Changes to a nanobody against an Aeromonadaceae heat-shock protein

Target, a heat-shock protein from Aeromonadaceae (possibly a single domain): MKKSFAVLLTVLLAGCSAGEQQDSMSAGTEVMTVTVGPQQADCVGVGPMKCLVVDGQLFYDRISGFEFEPGYQQTLQIERRQRFTPDNAPADASLYQYRLLQVLGKQKVMP

Starting nanobody, numbered sequentially along the chain: QVQLQESGGGLVQPGGSLRLSCAASGRIPNILSASWFRQAPGKEREFVAVAHWSSGSTFYADSVQGRFTVSRDDAKNTVYLQMNSLKPEDTAVYYCAIVEQVNRIGAMEYWGQGTQVTVSA

This is the structural model for those sequences.
């Protein structure tokens, strides 16, 4: 019998803020829990492009430190950092960077 | 549900020009990018151009570089493709696509139904 786990809200930034309900660690930084689906999906790109499916939706970026594994659903704790504002971004640069903090769960999805 | 509709296609002679429009039926508040693709009969759909929203940058397939220009009108939720110096090999159904950020992580794609462009002597 599989059990639903309670979502654990974790504050990971030492010395920035603790116990805050908003999960804001600093300006432009956010920690979140997401589920990555067992298959990538075709997405809009310059050439043929596959995107992760995250929380049931297309995800047009990458998660640094995460290795996609076909056939597995994975629950991750990740960090989003703002890299640039629209005013200072290099051409074609993502405004955000996503980084794997912890794999919270991994389940094989049977075909 | 927001719908996209392309317009401005038609028959044109080689060397001619057309301007395609892609209009959304409602507001799309957090656009990441707007793109044009095309598909000729018997071929796979191929990328033509993209406009990135936050940076304002554009990018073009090599085959259209210098001839095609993508632009937008944010007030009208409309994306344009100006096509100049058209060639027979530009003949295709042209599709627009818009990518919207719908939450802190997820995105949605919107596709139009396409508009035919025919370049023939």
């Amino acid at each position: 019998m599989k059990k639903s786990f309670a979502v654990l809200l974790t504050v990971l930034l030492a010395g920035c803020s603790a116990g805050e309900q908003q999960d804001s660690m600093s300006a432009g930084t956010e920690v979140m829990t997401v589920t990555v689906g067992p298959q990538q999906a075709d997405c809009v790109g310059v050439g043929p492009m596959k995107c992760l499916v995250v929380d049931g939706q297309l995800f047009y970026d990458r998660i640094s430190g995460f290795e996609f594994e076909p056939g597995y659903q994975q629950t991750l704790q990740i960090e989003r950092r703002q890299r640039f504002t629209p005013d200072n971004a290099p051409a074609d640069a993502s405004l955000y960077q996503y980084r794997l903090l912890q794999v919270l769960g991994k389940q094989k999805v049977m075909p | 549900q927001v719908q996209l509709q392309e317009s401005g296609g038609g028959l044109v002679q080689p060397g001619g020009s057309l301007r395609l429009s892609c209009a959304a039926s409602g507001r799309i508040p957090n656009i990441l990018s707007a793109s044009w693709f095309r598909q000729a009969p018997g071929k796979e759909r191929e990328f033509v151009a993209v406009a990135h929203w936050s940076s304002g940058s554009t990018f073009y397939a090599d085959s259209v570089q210098g001839r095609f220009t993508v632009s937008r009108d944010d007030a009208k939720n409309t994306v344009y493709l100006q096509m100049n110096s058209l060639k027979p090999e530009d003949t295709a159904v042209y599709y627009c696509a818009i990518v919207e950020q719908v939450n802190r992580i997820g995105a949605m794609e919107y596709w139009g139904q396409g508009t035919q462009v025919t370049v023939s002597a």

All structures and binding effects here were computed rather than measured, so they may be mistaken.

Round 1. Variant Phe59Ile + Arg104Gln + Glu109Val was predicted to lower affinity. No reliable bound structure emerged. In the starting design, binder Phe59 lay against target Val46, Arg104 formed a salt bridge with target Glu30, and Glu109 hydrogen-bonded to target Tyr60 and the Val44 backbone. Gln has no charge and Val has no polar side chain, but no single change could be blamed. The starting design remained the parent sequence.

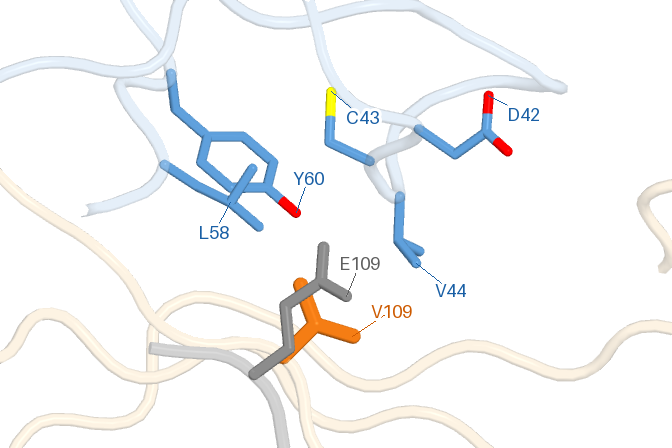
Glu109Val near target Cys43, Val44, Leu58 and Tyr60, with the old side chain gray, the new one orange and target residues blue. Only one of the repeated predictions is pictured each time, with dashes for its possible hydrogen bonds; the discussion ignores those that don't recur across predictions.

Round 2. With Ser54Asp + Ser55Gln + Phe59His + Arg104Ser, the binder was expected to bind about as tightly. In CDR2, Asp54 reached target Leu95, Gln55 met Ala91 and Asp92, and His59 kept the Val46 contact. Ser104 traded the salt bridge for a backbone hydrogen bond to target Tyr98, while binder His52 lost its bond to Asp92. The salt bridge therefore seemed replaceable, at least in this combination. The parent sequence stayed.

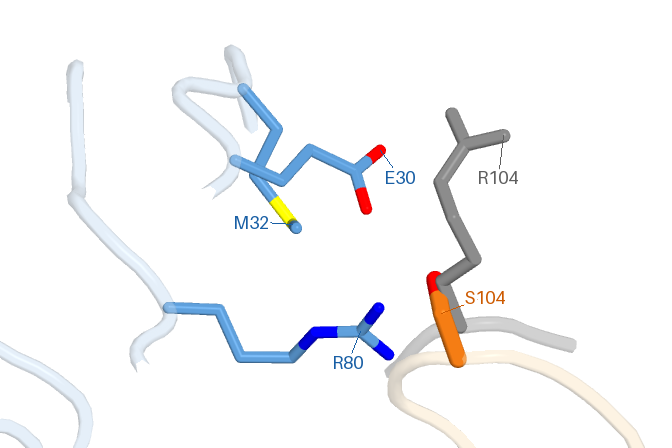
Arg104Ser beside target Glu30, Met32 and Arg80.

Round 3. Ser35Phe + Ser54Arg + Ser55Lys + Asn103Ser, compared with the parent sequence, came out better in the prediction. Binder Ser35 had only grazed target Val44, whereas Phe35 covered Val44 and Gly45. Lys55 reached much farther than Ser, contacting target Ala89 and Leu95 and hydrogen-bonding to the backbone of Ala91 and Ala93. Arg54 still only brushed Pro86, and Ser103 preserved the bond to Gln57. Added contact at both patches may have helped, though credit could not be divided. All four changes were carried forward.

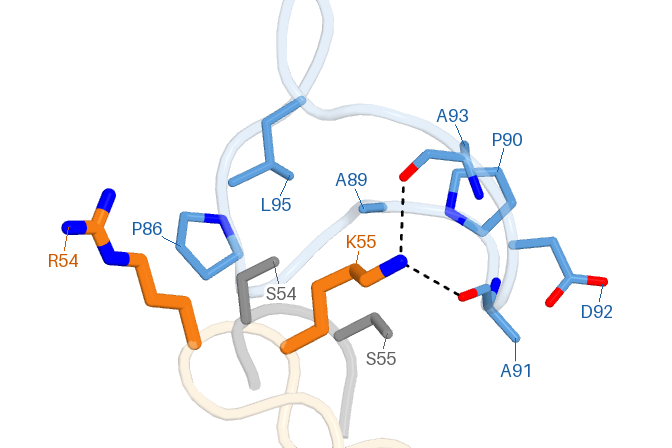
Ser55Lys and Ser54Arg beside target Pro86, Ala89 to Ala93, and Leu95.

Round 4. The Phe35Leu + Ile105Trp + Ala107Val variant was set against the new parent sequence, and its predicted binding was judged far worse. It had no dependable docked structure. Binder Ile105 had occupied a hydrophobic patch formed by target Met32, Val34, Val54, Phe59 and Tyr98. Ala107 had touched target Tyr60 and made a main-chain hydrogen bond with Leu58. Larger side chains may have crowded these close-fitting sites. The variant was dropped.

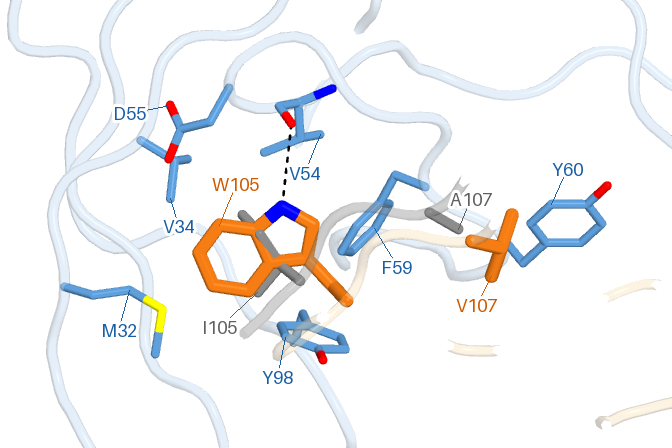
Ile105Trp and Ala107Val near target Met32, Val34, Val54, Phe59, Tyr60 and Tyr98.

Round 5. For modelled binding to the target, Phe35Leu + Phe59Leu + Ser103Gln was very harmful. Leu35 still covered target Val44 and Gly45, and Leu59 made a Val46 contact that the parent sequence did not hold steadily. Gln103 lost the hydrogen bond to target Gln57, its backbone bonding to Arg80 instead, and binder Lys55 lost its bonds to Ala91 and Ala93. The interface appeared to have shifted, but these exchanges did not clearly explain so large a drop. Nothing was kept.

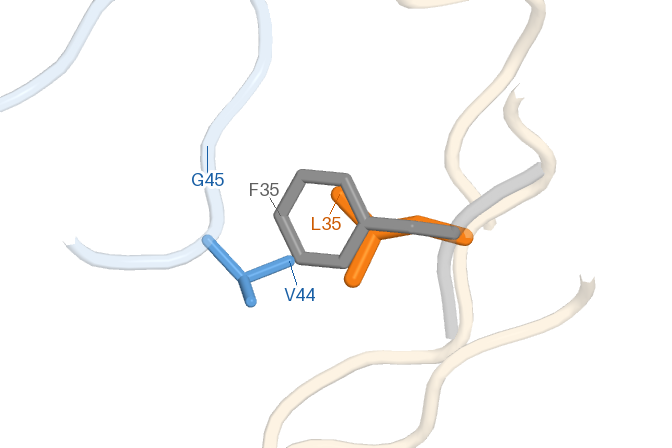
Phe35Leu at target Val44 and Gly45, with the old binder laid onto the new pose.

Round 6. Consider Phe35Thr + Ala97Lys + Arg104Thr + Gly106Asp. Relative to the parent sequence, predicted affinity was sharply lowered. The complex could not be modelled with confidence. Binder Ala97 had sat against target Val44, an awkward neighbor for a long, charged Lys. Gly106 had skimmed target Gln57 and Leu58, where Asp may have lacked room. The Phe35 ring and the Arg104 salt bridge went too, so the cause stayed uncertain and the set was discarded.

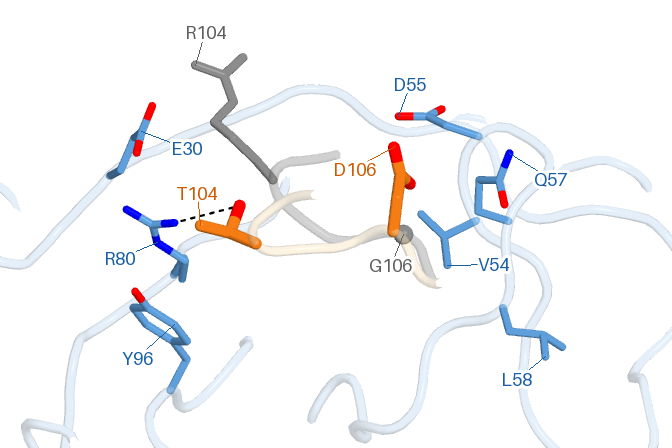
Arg104Thr and Gly106Asp near target Glu30, Asp55, Gln57, Leu58 and Arg80.

Round 7. Variant Lys55Ser was predicted to roughly preserve affinity. Ser gave up the hydrogen bonds to the target's Ala91 and Ala93 backbone and made only glancing contact with that loop, while binder His52 settled against Asp92. This single reversion suggested that Lys55, despite its contacts, was not needed for the gain in round 3. The parent sequence kept Lys55.

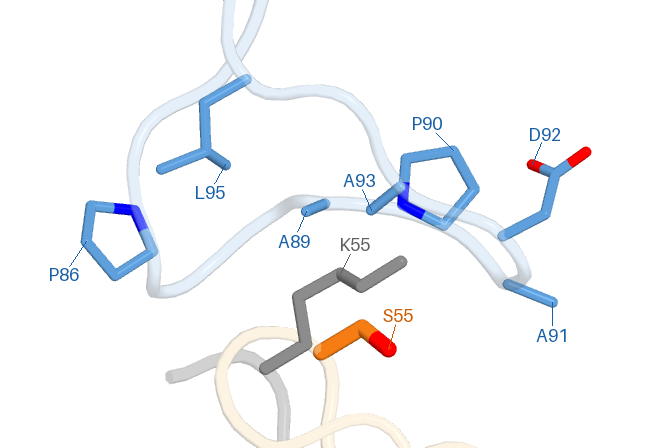
Lys55Ser beside target Pro86, Ala89 to Ala93, and Leu95.

Round 8. With Arg54Lys + Arg104Tyr + Gly106Ala + Ala107Thr, the binder was expected to bind much less tightly. No credible binding mode was found. Binder Arg54 had hardly engaged the target, so suspicion fell on CDR3. Tyr104 could not form a salt bridge with target Glu30, and positions 106 and 107 both grew right beside the main-chain bond to target Leu58. The parent sequence was unchanged.

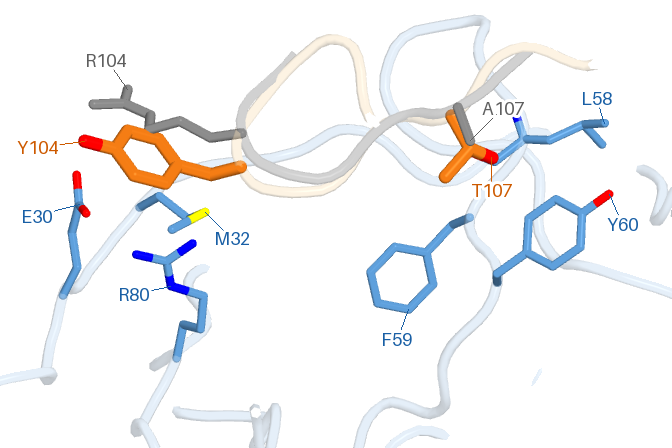
Arg104Tyr and Ala107Thr near target Glu30, Leu58, Tyr60 and Arg80.

Round 9. For Ile105Val + Gly106Ile + Ala107Pro, the computed comparison with the parent sequence read far worse. The model could not place this binder reliably. Val105 offered less surface to the target's hydrophobic patch, and Ile106 replaced a flexible Gly with a bulky, branched residue. Pro107 had no backbone NH to donate, which could have disrupted pairing with target Leu58. These changes were rejected.

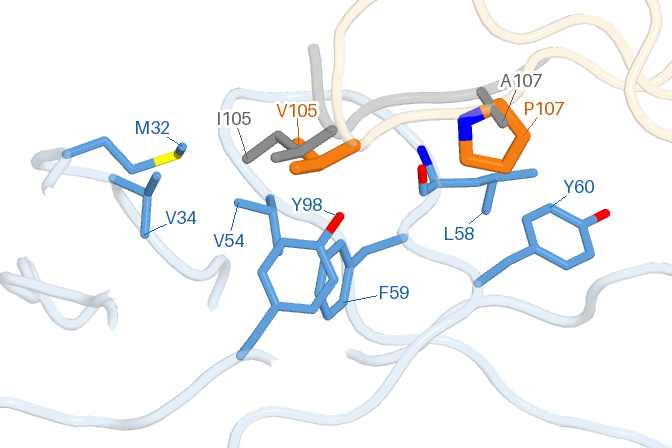
Ile105Val and Ala107Pro near target Met32, Leu58, Phe59, Tyr60 and Tyr98, with the variant laid onto the earlier design's pose.

Round 10. The Phe35Tyr + Ala97Met + Val102Asn + Glu109Ile variant was weighed against the parent sequence, and its computed binding was judged much poorer. Its placement on the target was uncertain. Binder Phe35, Ala97 and Glu109 had all contacted target Val44, so enlarging the first two may have overfilled that space. Ile109 could not repeat Glu's side-chain hydrogen bonds, and Asn102 replaced a Val that had leaned on target Gln57. None was tested alone or retained.

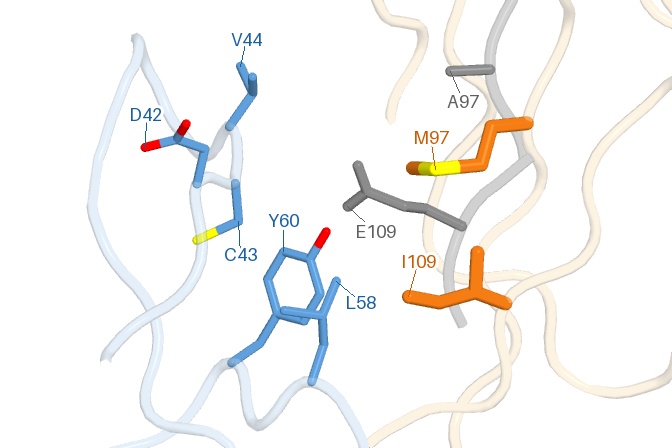
Glu109Ile and Ala97Met around target Cys43, Val44, Leu58 and Tyr60.

Round 11. In the prediction, Phe35Trp + Arg54Trp + Phe59His + Gly106Tyr was strongly detrimental to binding. Again there was no trustworthy complex. His59 had been tolerated in round 2, making it a weaker suspect. Trp35 added bulk at target Val44 and Gly45, and Tyr106 put a large ring beside Gln57 and Leu58, where there had been no side chain. Crowding was plausible but unproven, and the parent sequence stood.

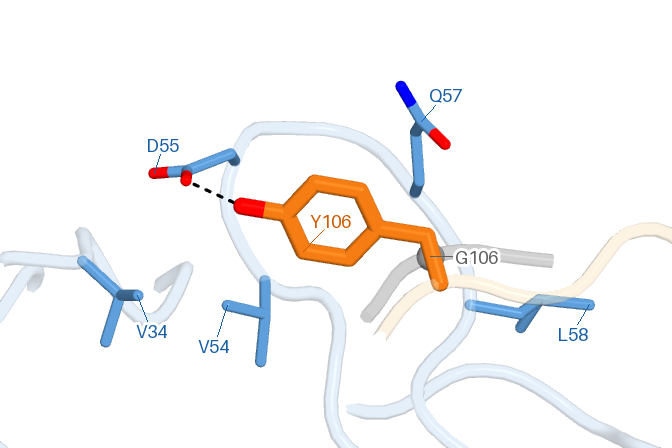
Gly106Tyr near target Val54, Asp55, Gln57 and Leu58.

Round 12. Take Phe35Ser + Lys55Ser + Arg104Pro + Ile105Phe. Expected affinity fell far below that of the parent sequence. No convincing docking resulted. Ser55 alone had been neutral, and Ser35 had been present in the starting design, which pointed toward CDR3. Pro104 removed the charge facing target Glu30 and restricted a backbone that had hydrogen-bonded to Arg80, while Phe105 altered the fit at the hydrophobic patch. The variant was set aside.

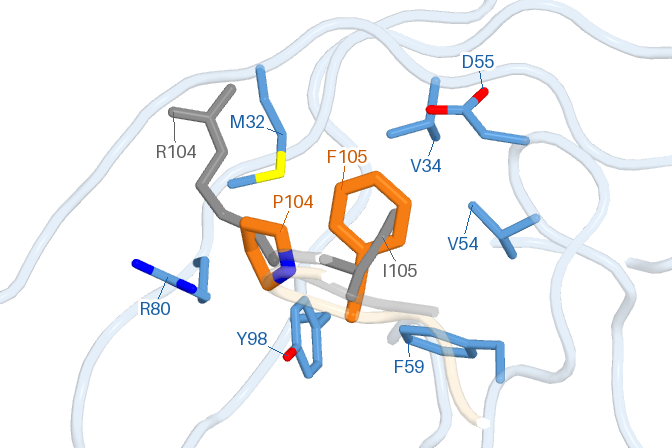
Ile105Phe and Arg104Pro near target Met32, Val34, Phe59, Arg80 and Tyr98.

Round 13. Variant Leu32Lys + His52Phe was predicted to enhance affinity. Neither old residue had held a steady contact. Lys32 only brushed target Tyr60, but Phe52 rested against Asp92. Binder Arg54 took over the hydrogen bonds to the Ala91 and Ala93 backbone from Lys55, which now bonded to the Ala89 backbone. CDR2 may have seated better on this loop, although the two changes were not separated. Both entered the parent sequence.

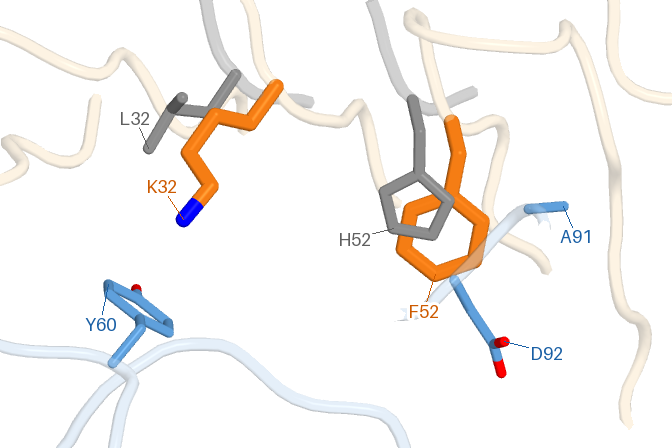
His52Phe and Leu32Lys with target Tyr60, Ala91 and Asp92.

Round 14. With Ala107Ser, the binder was expected to bind more tightly. Like Ala, Ser touched target Tyr60 and kept the main-chain hydrogen bond with Leu58. The gain belonged to this change alone, yet the contacts did not explain it. A small hydroxyl may simply have suited a spot beside polar backbone groups. Ser107 was carried forward.

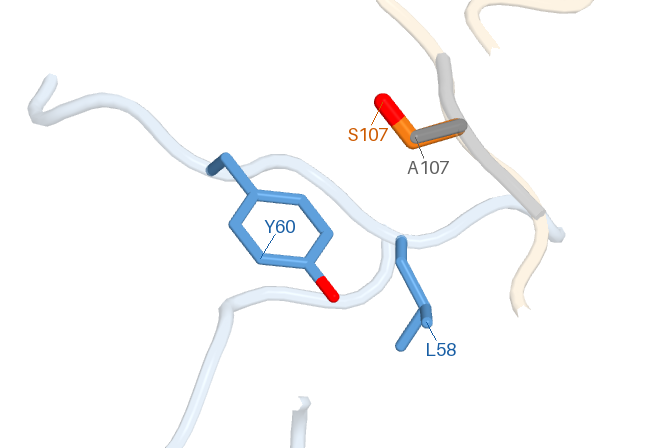
Ala107Ser beside target Leu58 and Tyr60.

Round 15. Ile105Phe, compared with the parent sequence, came out worse in the model. Phe contacted the same target residues as Ile: Met32, Val34, Val54, Phe59 and Tyr98. With the partners unchanged, the likely issue was shape, a broad, rigid ring fitting less well than an aliphatic chain. Ile105 stayed.

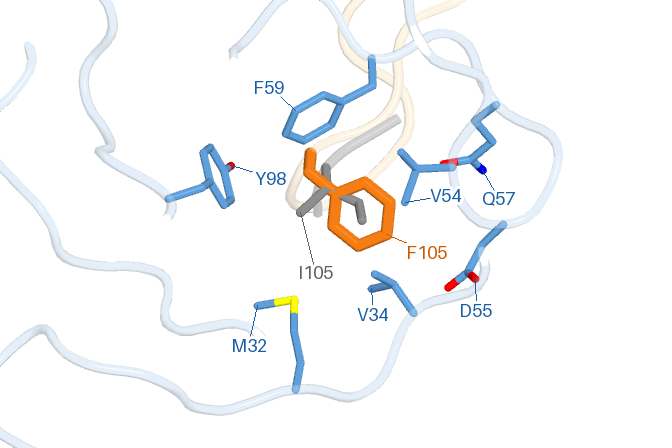
Ile105Phe among target Met32, Val34, Val54, Phe59 and Tyr98.

Round 16. The Phe35Ser + Ile105Leu + Glu109Ile variant was compared with the parent sequence, and its predicted binding was judged better. Ser35 withdrew to a light touch on target Val44 and Gly45. Leu105 kept Met32, Phe59 and Tyr98 but lost Val34 and Val54. Ile109 gave up Glu's hydrogen bonds and lay against target Cys43 and Leu58. Meanwhile, binder framework residues Phe37 and Phe47 gained contact with target Gly47, and Phe37 also with Pro48. Closer framework packing may have outweighed the losses. All three were adopted, showing that Ile109, part of the round 10 set, was acceptable in other company.

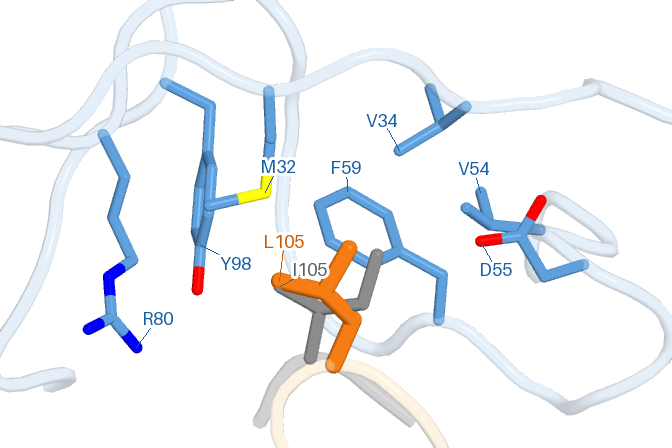
Ile105Leu among target Met32, Val34, Val54, Phe59 and Tyr98.

Round 17. For predicted binding, Arg54Trp + Phe59Tyr + Ser103Ala + Ser107Ile did substantial harm. Binder Arg54 had by now spread across target Pro86, Asp92 and Leu95, with hydrogen bonds to Ala91, Asp92 and Ala93. Trp54 touched only Ala93. Ala103 lost the bond to target Gln57, while Ile107 kept the Leu58 pairing and Tyr59 added a bond to Asp92. The lost polar contacts probably mattered, and branching at 107 may have too. The parent sequence was retained.

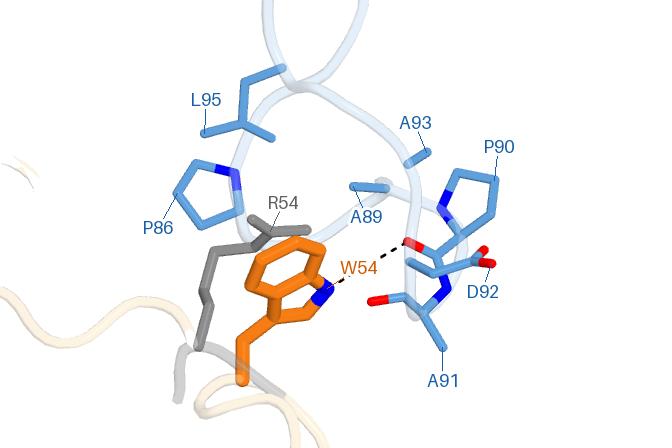
Arg54Trp beside target Pro86, Ala89 to Ala93, and Leu95.

Round 18. Consider Gly56Asn + Ser107Thr. Modelled affinity was greatly lowered relative to the parent sequence. The backbone of binder Gly56 had hydrogen-bonded to target Asp92, whereas Asn56 held no steady contact. Arg54 shifted off Asp92, and Lys55 lost its bond to the Asp87 backbone. Thr107 kept its contacts and even added a hydrogen bond to the Leu58 backbone. A disturbed CDR2 turn was the more visible explanation, but Thr107 could not be cleared. Neither was kept.

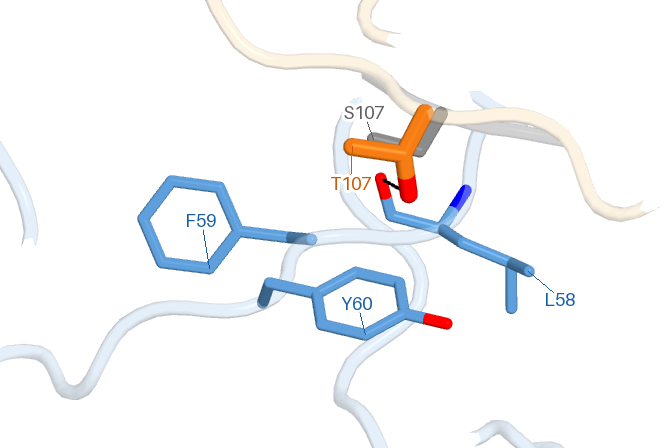
Ser107Thr beside target Leu58, Phe59 and Tyr60.

The best design overall came from round 16. It had a confidently modelled interface and was predicted to bind far better than the start. It carried Leu32Lys + His52Phe + Ser54Arg + Ser55Lys + Asn103Ser + Ile105Leu + Ala107Ser + Glu109Ile, with position 35 back at Ser.

Final sequence: QVQLQESGGGLVQPGGSLRLSCAASGRIPNIKSASWFRQAPGKEREFVAVAFWRKGSTFYADSVQGRFTVSRDDAKNTVYLQMNSLKPEDTAVYYCAIVEQVSRLGSMIYWGQGTQVTVSA

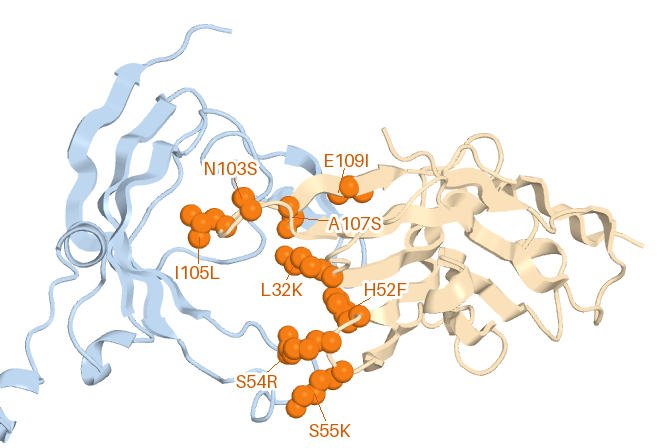
The whole final complex, with the target pale blue, the binder pale orange and side chains that differ from the start as orange spheres.

The predictions favored a binder that held three parts of this target. Along the target's Cys43 to Pro48 stretch, they favored nonpolar cover from binder Phe37, Phe47, Val50, Phe52, Phe59, Ile109 and Trp111, with no need for a large residue at 35. At the loop around target Asp92, they favored Arg54 bonding to the target backbone and a CDR2 turn, including Gly56 and Ser57, that offered hydrogen bonds to Asp92. Position 55 accepted Lys or Ser when tested.

For CDR3, they favored an aliphatic Leu or Ile at 105 against target Met32, Phe59 and Tyr98, followed by Gly106 and a small Ser107 whose main chain paired with target Leu58. A small polar residue at 103 bonded to target Gln57, and Arg104 supplied a salt bridge to Glu30, though Ser was tolerated there in one combination.

The clearest thing to avoid was Phe at 105. Variants with Trp at 54 or 105, Asn at 56, larger residues at 97, any tested replacement of Gly106, or Val, Thr, Ile or Pro at 107 were all predicted to bind far worse. Those always came with other changes, so they are best treated as cautions.